Mutating a minibinder against a Bacillota thiamine phosphate synthase/TenI domain-containing protein

Target sequence: MLDNFKLVCVTARKLCGDDFIKRLEKISKNCDLIILREKDLTEEEYFSLGEKFLNVCSNGRATPVLHCFWKKALELHHDKIHLSLKDFRENPQIREKFSLVGVSIHSPEEAKEAEALGADYVTAGHIFETDCKKGLKGRGLEFLRQVSQGVSIPVYAIGGISTENMEQVREAGANGACIMSGFMKADDFGESFYKRKTQILEKENRA

Starting binder: MSSAENYDRLLDLMRDAQRAFKAKKKAGGLTESIDRAFRRAMRIMFPIYRKRHRITDADLAEARRAHREFMAVVAQ

A model of the two together, with the target as the first chain:
């Protein structure tokens, strides 16, 4: 049994009020992928954190994905990377060096380009208004529908996704949802999101 | 065709090749011949892609030939 809706944790250690690595260990039981998004680190800081991250995820169910620092990912012998479209466009050799390449996109045209370059999935954002992007309205569910209809690779929605709106994201055609604060801050380590995903999929299977 | 139309058509050719290649990989049908043909097709199409709004009709014709050759190998 494979579900077709992935729950993705996107990290932000600065939102975490406790031990980040210990938190990731618990989070890894409550999602399908974890993208280690820590853009403010130096390359060497990211390498160090990446080692601990990969180690912790080896005992959990979530697939670890490194972010941005693809040369450091190669030094860590890790074959799953998430990139901006700009970086992927500028470094086509990445497609040959990684078994999984995810790409952040912000328009249906960018999604088409990412797919053409060989992306295995895209993140489409941001869908709903979030505190992180004050004053910026989300692109909405119609944007998500357009992206999902325009490519054949998985589309994971990102930005302002909650247990309350996750079913709408699924109904719009997304293959998954990316959550940041709900994993980084919550006392339940994302368990409520995992349960909601399960409920949505069980409802579909009973139909 | 305009250069904007040529760019869109090139992306479609590249996407079609990517989809076919990944379908073979997922189904366990990825042969060395298919892999080699794919790499050849991408070596031709990526430089054209980099021209973006400067892609000519001749460039697109070359990309179409590369795509056709790859798809023929996939169909074997």
């Amino acid at each position: 049994m494979l579900d077709n809706f992935k729950l993705v944790c996107v990290t932000a250690r600065k939102l975490c009020g406790d031990d980040f690595i210990k938190r990731l260990e618990k989070i890894s039981k409550n999602c399908d992928l974890i993208i280690l998004r820590e853009k403010d680190l130096t390359e060497e800081e990211y390498f160090s954190l990446g080692e601990k991250f990969l180690n912790v995820c080896s005992n959990g169910r979530a697939t670890p994905v490194l972010h941005c620092f693809w040369k450091k990912a190669l030094e860590l012998h890790h074959d799953k990377i998430h990139l901006s479209l700009k970086d992927f466009r500028e470094n086509p050799q990445i497609r040959e060096k990684f078994s999984l390449v995810g790409v952040s996109i912000h328009s249906p045209e960018e999604a088409k380009e990412a797919e053409a370059l060989g992306a295995d999935y895209v993140t489409a954002g941001h869908i709903f208004e979030t505190d992180c992007k004050k004053g910026l309205k989300g692109r909405g569910l119609e944007f998500l529908r357009q992206v999902s209809q325009g490519v054949s690779i998985p589309v994971y929605a990102i930005g302002g996704i909650s247990t309350e709106n996750m079913e709408q994201v699924r109904e719009a055609g997304a293959n998954g949802a990316c959550i940041m604060s709900g994993f980084m801050k919550a006392d339940d380590f994302g368990e409520s999101f995992y349960k909601r995903k399960t409920q949505i999929l069980e409802k579909e299977n009973r139909a | 065709m305009s250069s904007a139309e040529n760019y869109d058509r090139l992306l479609d050719l590249m996407r079609d090749a990517q989809r076919a290649f990944k379908a073979k990989k997922k189904a366990g049908g990825l042969t060395e011949s298919i892999d080699r043909a794919f790499r050849r097709a991408m070596r031709i199409m990526f430089p054209i892609y980099r021209k973006r709004h400067r892609i000519t009709d001749a460039d697109l014709a070359e990309a179409r030939r590369a795509h056709r050759e790859f798809m023929a190998v996939v169909a074997q």

The site centers on the target helix carrying E113, E115, A116 and L117, with R89, P92 and the loop residues D120 and S152 nearby. The binder has 76 residues, so every higher number here belongs to the target. All structures and binding outcomes are predicted, not measured.

Round 1 tries D8->H + L11->M in binder helix 1. D8 has no stable contact, while L11 rests against target A116. Predicted engagement drops sharply, and no reliable pose emerges. Disturbed packing at A116 may contribute, but the mutations cannot be separated.

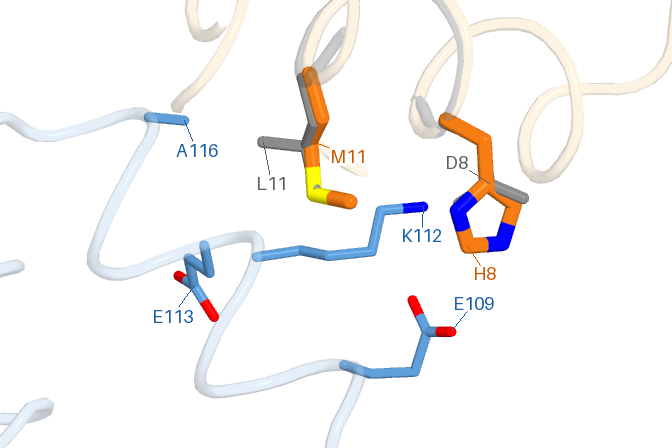
D8->H + L11->M overlaid on the earlier pose near target E109, K112, E113 and A116, with old side chains gray, new ones orange and target residues blue. Dashes in these pictures mark polar contacts in a single prediction; only those that persist from model to model count as bonds in the text.

Round 2 is L11->K + R19->N. L11 touches A116, and R19 forms a salt bridge with target E115 and a hydrogen bond with S152. The modelled interaction is greatly weakened, with no clear placement. Asparagine cannot replace that charge pair, and lysine probably suits alanine's methyl group poorly.

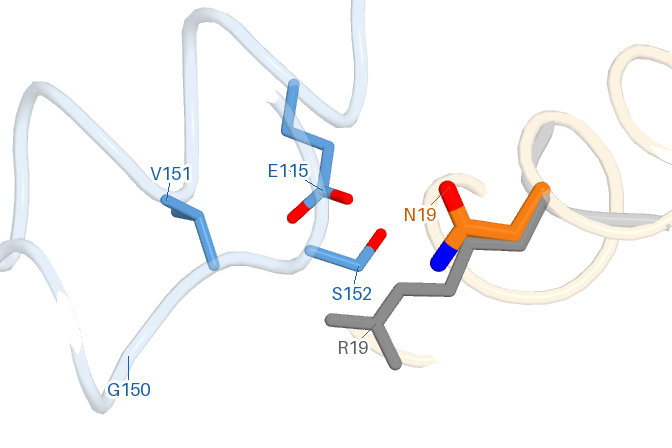
R19->N overlaid on the earlier pose near target E115 and S152.

Round 3 changes the same contacts with L11->R + R19->Y. Swap these in and the binder ends up predicted to be far weaker, again without a settled pose. As before, charge arrives at a nonpolar contact and leaves E115, and either could be costly.

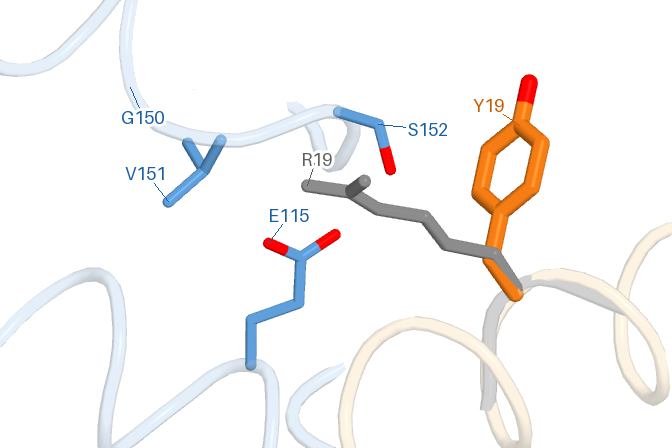
R19->Y overlaid on the earlier pose near target E115 and S152.

Round 4, still from the starting design, is K22->R + I44->T. K22 pairs with target D120 and hydrogen bonds to the G118 and A119 backbone, while I44 has no lasting contact. In simulations, the variant binds much more favorably and becomes the best design so far. R22 keeps D120 and A119, despite approaching the positive R95, and T44 stays out of contact. Arginine's broad guanidinium group may fit this loop better, though its effect is not isolated.

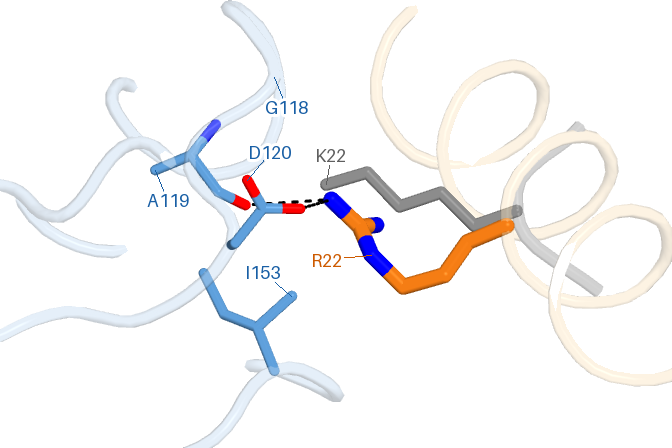
K22->R beside target G118, A119, D120 and I153.

Round 5 tries Y7->F + Y49->H. Y7 grazes target E113, while Y49, on helix 2, hydrogen bonds to E113 and lies against L117. The pair leaves a much weaker predicted binder with no dependable pose. Altering two neighbors of E113 at once may be too much here.

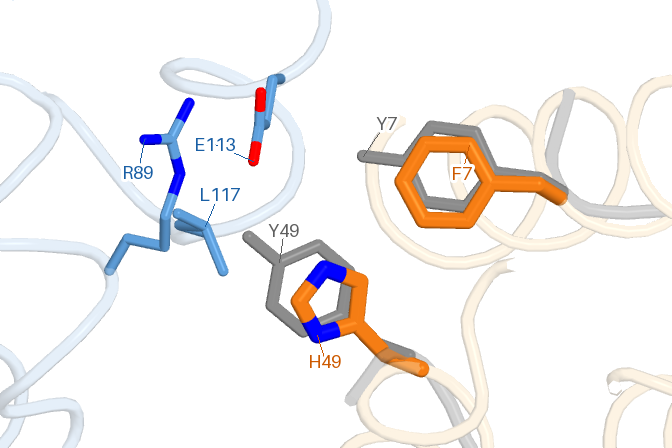
Y7->F + Y49->H overlaid on the earlier pose near target R89, E113 and L117.

Round 6 is M14->F + R22->N + F46->A, replacing residues that meet target A116, the D120 loop and L117, respectively. Computed engagement falls steeply, and the binder cannot be placed reliably. Crowding at A116, a lost salt bridge and reduced hydrophobic packing are all plausible causes.

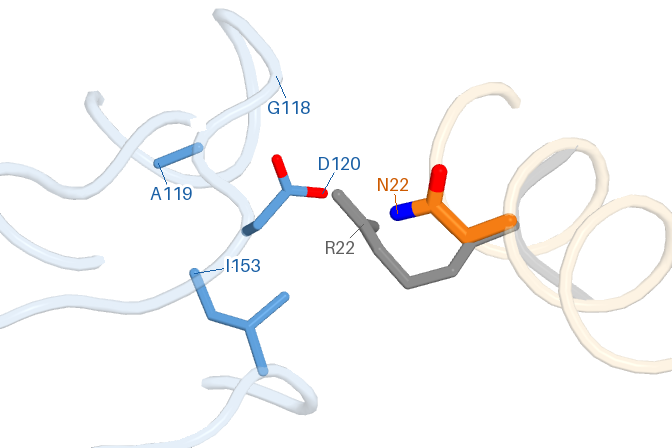
R22->N overlaid on the earlier pose near target A119 and D120.

Round 7 brings R22->Q + R39->E + A58->R. Of these, only R22 holds the target, through A119 and D120. The predicted interaction is much weakened. The pose shifts, and none of the new residues makes a stable contact. Neutral glutamine probably gives up an anchor, though the other charge changes could matter too.

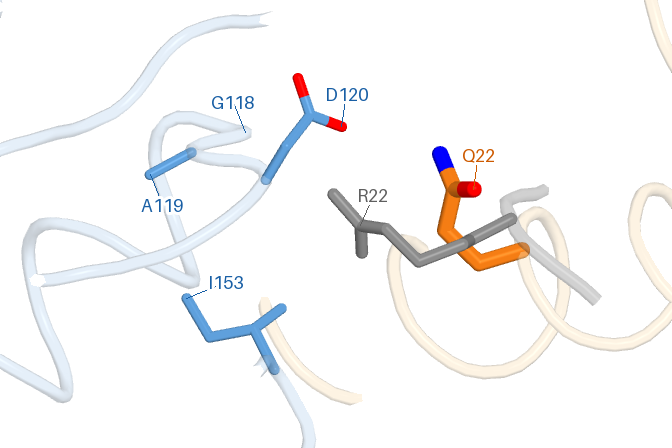
R22->Q with target G118, A119, D120 and I153.

Round 8 is M14->L + F46->R + Y49->M. M14 sits against target A116, both aromatics touch L117, and Y49 also bonds to E113. With these in, the binder is expected to be far weaker and has no convincing pose. Removing both rings and putting a charge near L117 likely spoils that patch.

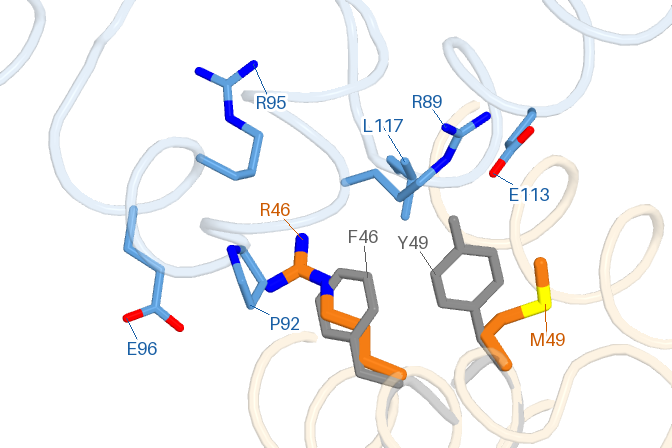
F46->R + Y49->M overlaid on the earlier pose near target R89, P92, E113 and L117.

Round 9 combines K26->R + Y49->H. K26 has no regular partner, whereas Y49 meets target E113 and L117. In simulations, the variant binds far less favorably than the best design so far, and its placement is uncertain. The smaller ring at 49 is the natural suspect, at least in this sequence background.

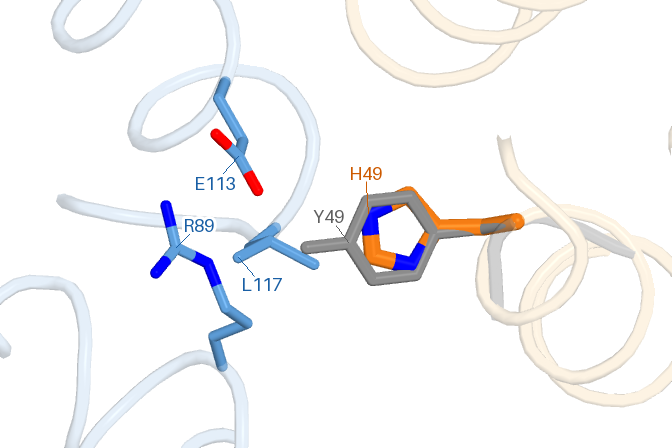
Y49->H overlaid on the earlier pose near target R89, E113 and L117.

Round 10 tries S3->G + F46->V + R50->Q. S3 is off the interface, F46 leans on target L117, and R50 brushes P92. The trio makes a stronger predicted binder and is carried forward. V46 now packs against P92, Q50 lightly touches R89 and P92, and G3 stays free. Valine may fit the proline well, and neutral Q50 may ease repulsion near R89, but no mutation earns the credit alone.

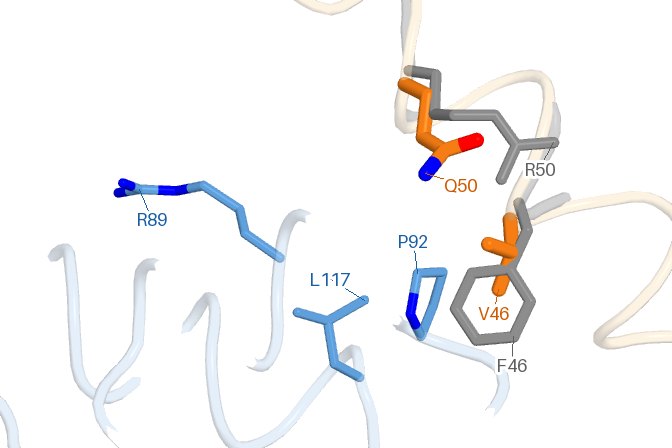
F46->V + R50->Q beside target R89, P92 and L117.

Round 11 is R15->H + Y49->I. R15 pairs with target E115, bonds to the G150 backbone and lies along K112 and A116. Y49 still meets E113 and L117. Predicted engagement wanes dramatically, leaving no trustworthy pose. Histidine probably lacks the reach and charge needed at 15, and isoleucine's side chain cannot hydrogen bond to E113.

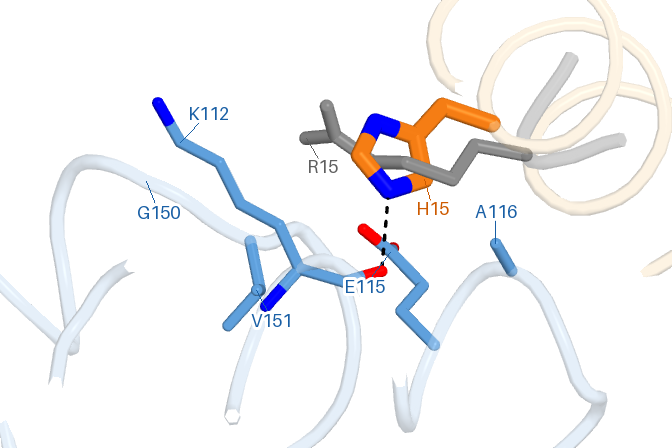
R15->H with target K112, E115, A116 and G150.

Round 12 is K26->R + A27->S + Y49->H. Only Y49 has steady partners, target E113 and L117. The modelled interaction is roughly preserved, and the mutations are not kept. H49 retains the hydrogen bond and packing, R26 and S27 stay free, and binder R52 stops packing against R89. The contrast with round 9 suggests that the round 10 mutations, or S27, make histidine tolerable. The contacts do not show how.

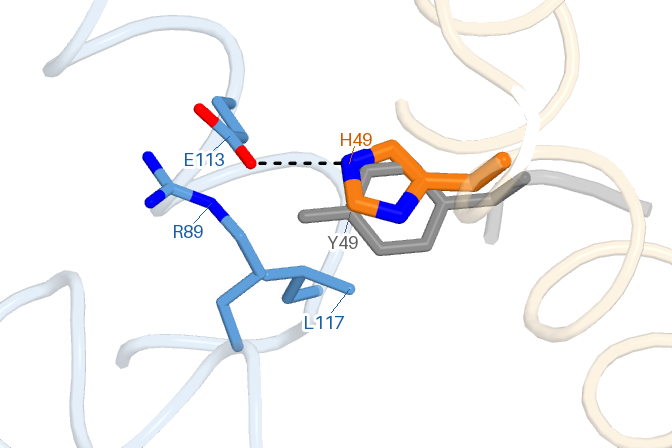
Y49->H beside target R89, E113 and L117.

Round 13 tries Y7->F + K26->R. In the best design so far, Y7 hydrogen bonds to target E113 and K26 has no partner. Swap them in and predicted binding ends up about the same, so neither is adopted. F7 packs against E113, R26 stays free, and Y49 replaces R52 in packing against R89. The Y7 hydroxyl therefore looks dispensable here.

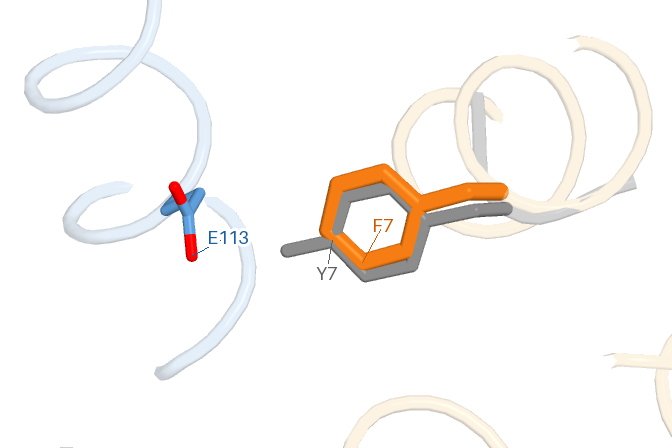
Y7->F beside target E113.

Round 14 is R15->Y + R39->S + Y49->E. R15 pairs with target E115, R39 now pairs with E96, and Y49 bonds to E113. In simulations, this variant binds far less favorably and finds no reliable pose. Losing two salt bridges while setting a carboxylate beside E113 probably conflicts with this acidic surface.

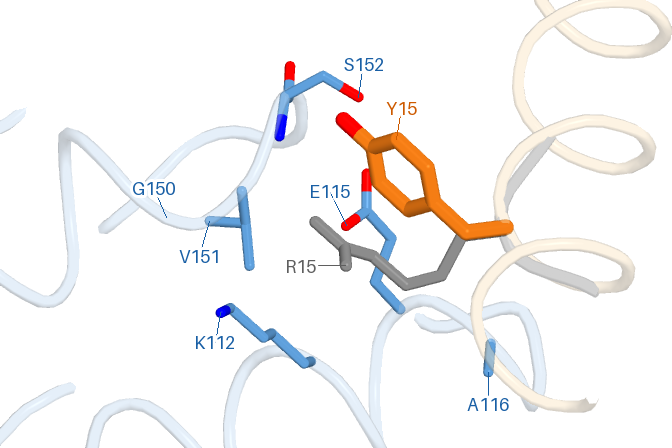
R15->Y overlaid on the earlier pose near target K112, E115, A116 and G150.

Round 15 pairs S2->T + Y49->H. S2 is in a loop without target contacts, and Y49 sits on E113 and L117. The pair leaves an about equally good predicted binder and is not retained. H49 keeps both partners while T2 gains none, so histidine apparently does not need S27.

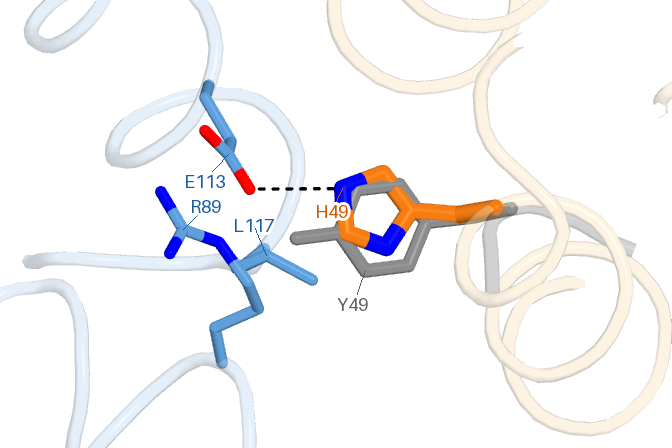
Y49->H with target R89, E113 and L117.

Round 16 is R36->S + Y49->H, changing a helix 2 arginine with no stable contact and the same tyrosine. Computed engagement persists essentially unchanged, and the best design so far stands. S36 stays free, and H49 again bonds to E113 and touches L117, suggesting that either polar ring can serve in this background.

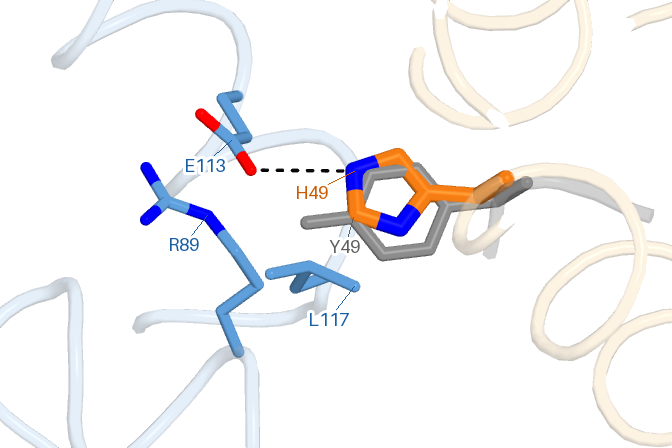
Y49->H near target R89, E113 and L117.

The best design overall comes from round 10 and carries S3->G + K22->R + I44->T + F46->V + R50->Q. Its interface is confidently modelled, and it is predicted to bind far better than the start.

Final binder: MSGAENYDRLLDLMRDAQRAFRAKKKAGGLTESIDRAFRRAMRTMVPIYQKRHRITDADLAEARRAHREFMAVVAQ

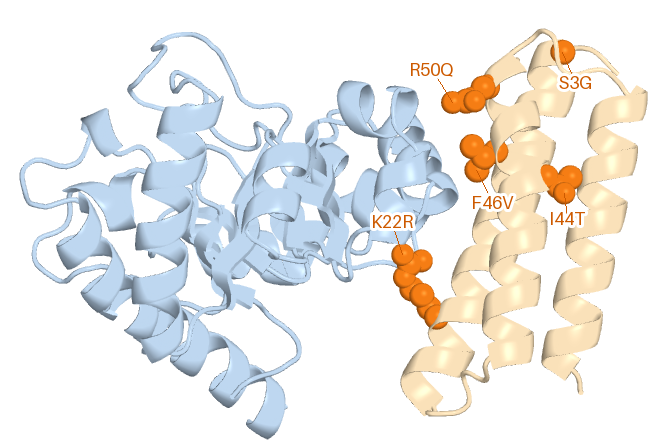
The final complex, with the target pale blue, the binder pale orange and side chains that differ from the start as orange spheres.

The predictions favor long, positive side chains facing the target's carboxylates: binder R15 and R19 at E115, R22 at D120, R39 and R43 at E96, and R52 at E113. Every variant replacing R15, R19 or R22 fares much worse, though always alongside other mutations. Around target A116, they favor keeping binder L11 and M14, with the untested Q18 bonding to the backbone.

On helix 2, they favor a compact hydrophobe at 46, against P92, together with neutral Q50. Position 49 suits a ring that can hydrogen bond to E113 while covering L117. Tyrosine does this throughout, while histidine matches it only once the round 10 mutations are present. The changes to avoid, by these predictions, are removing the helix 1 salt bridges, putting charge at 11 or 46, and making 49 aliphatic or acidic.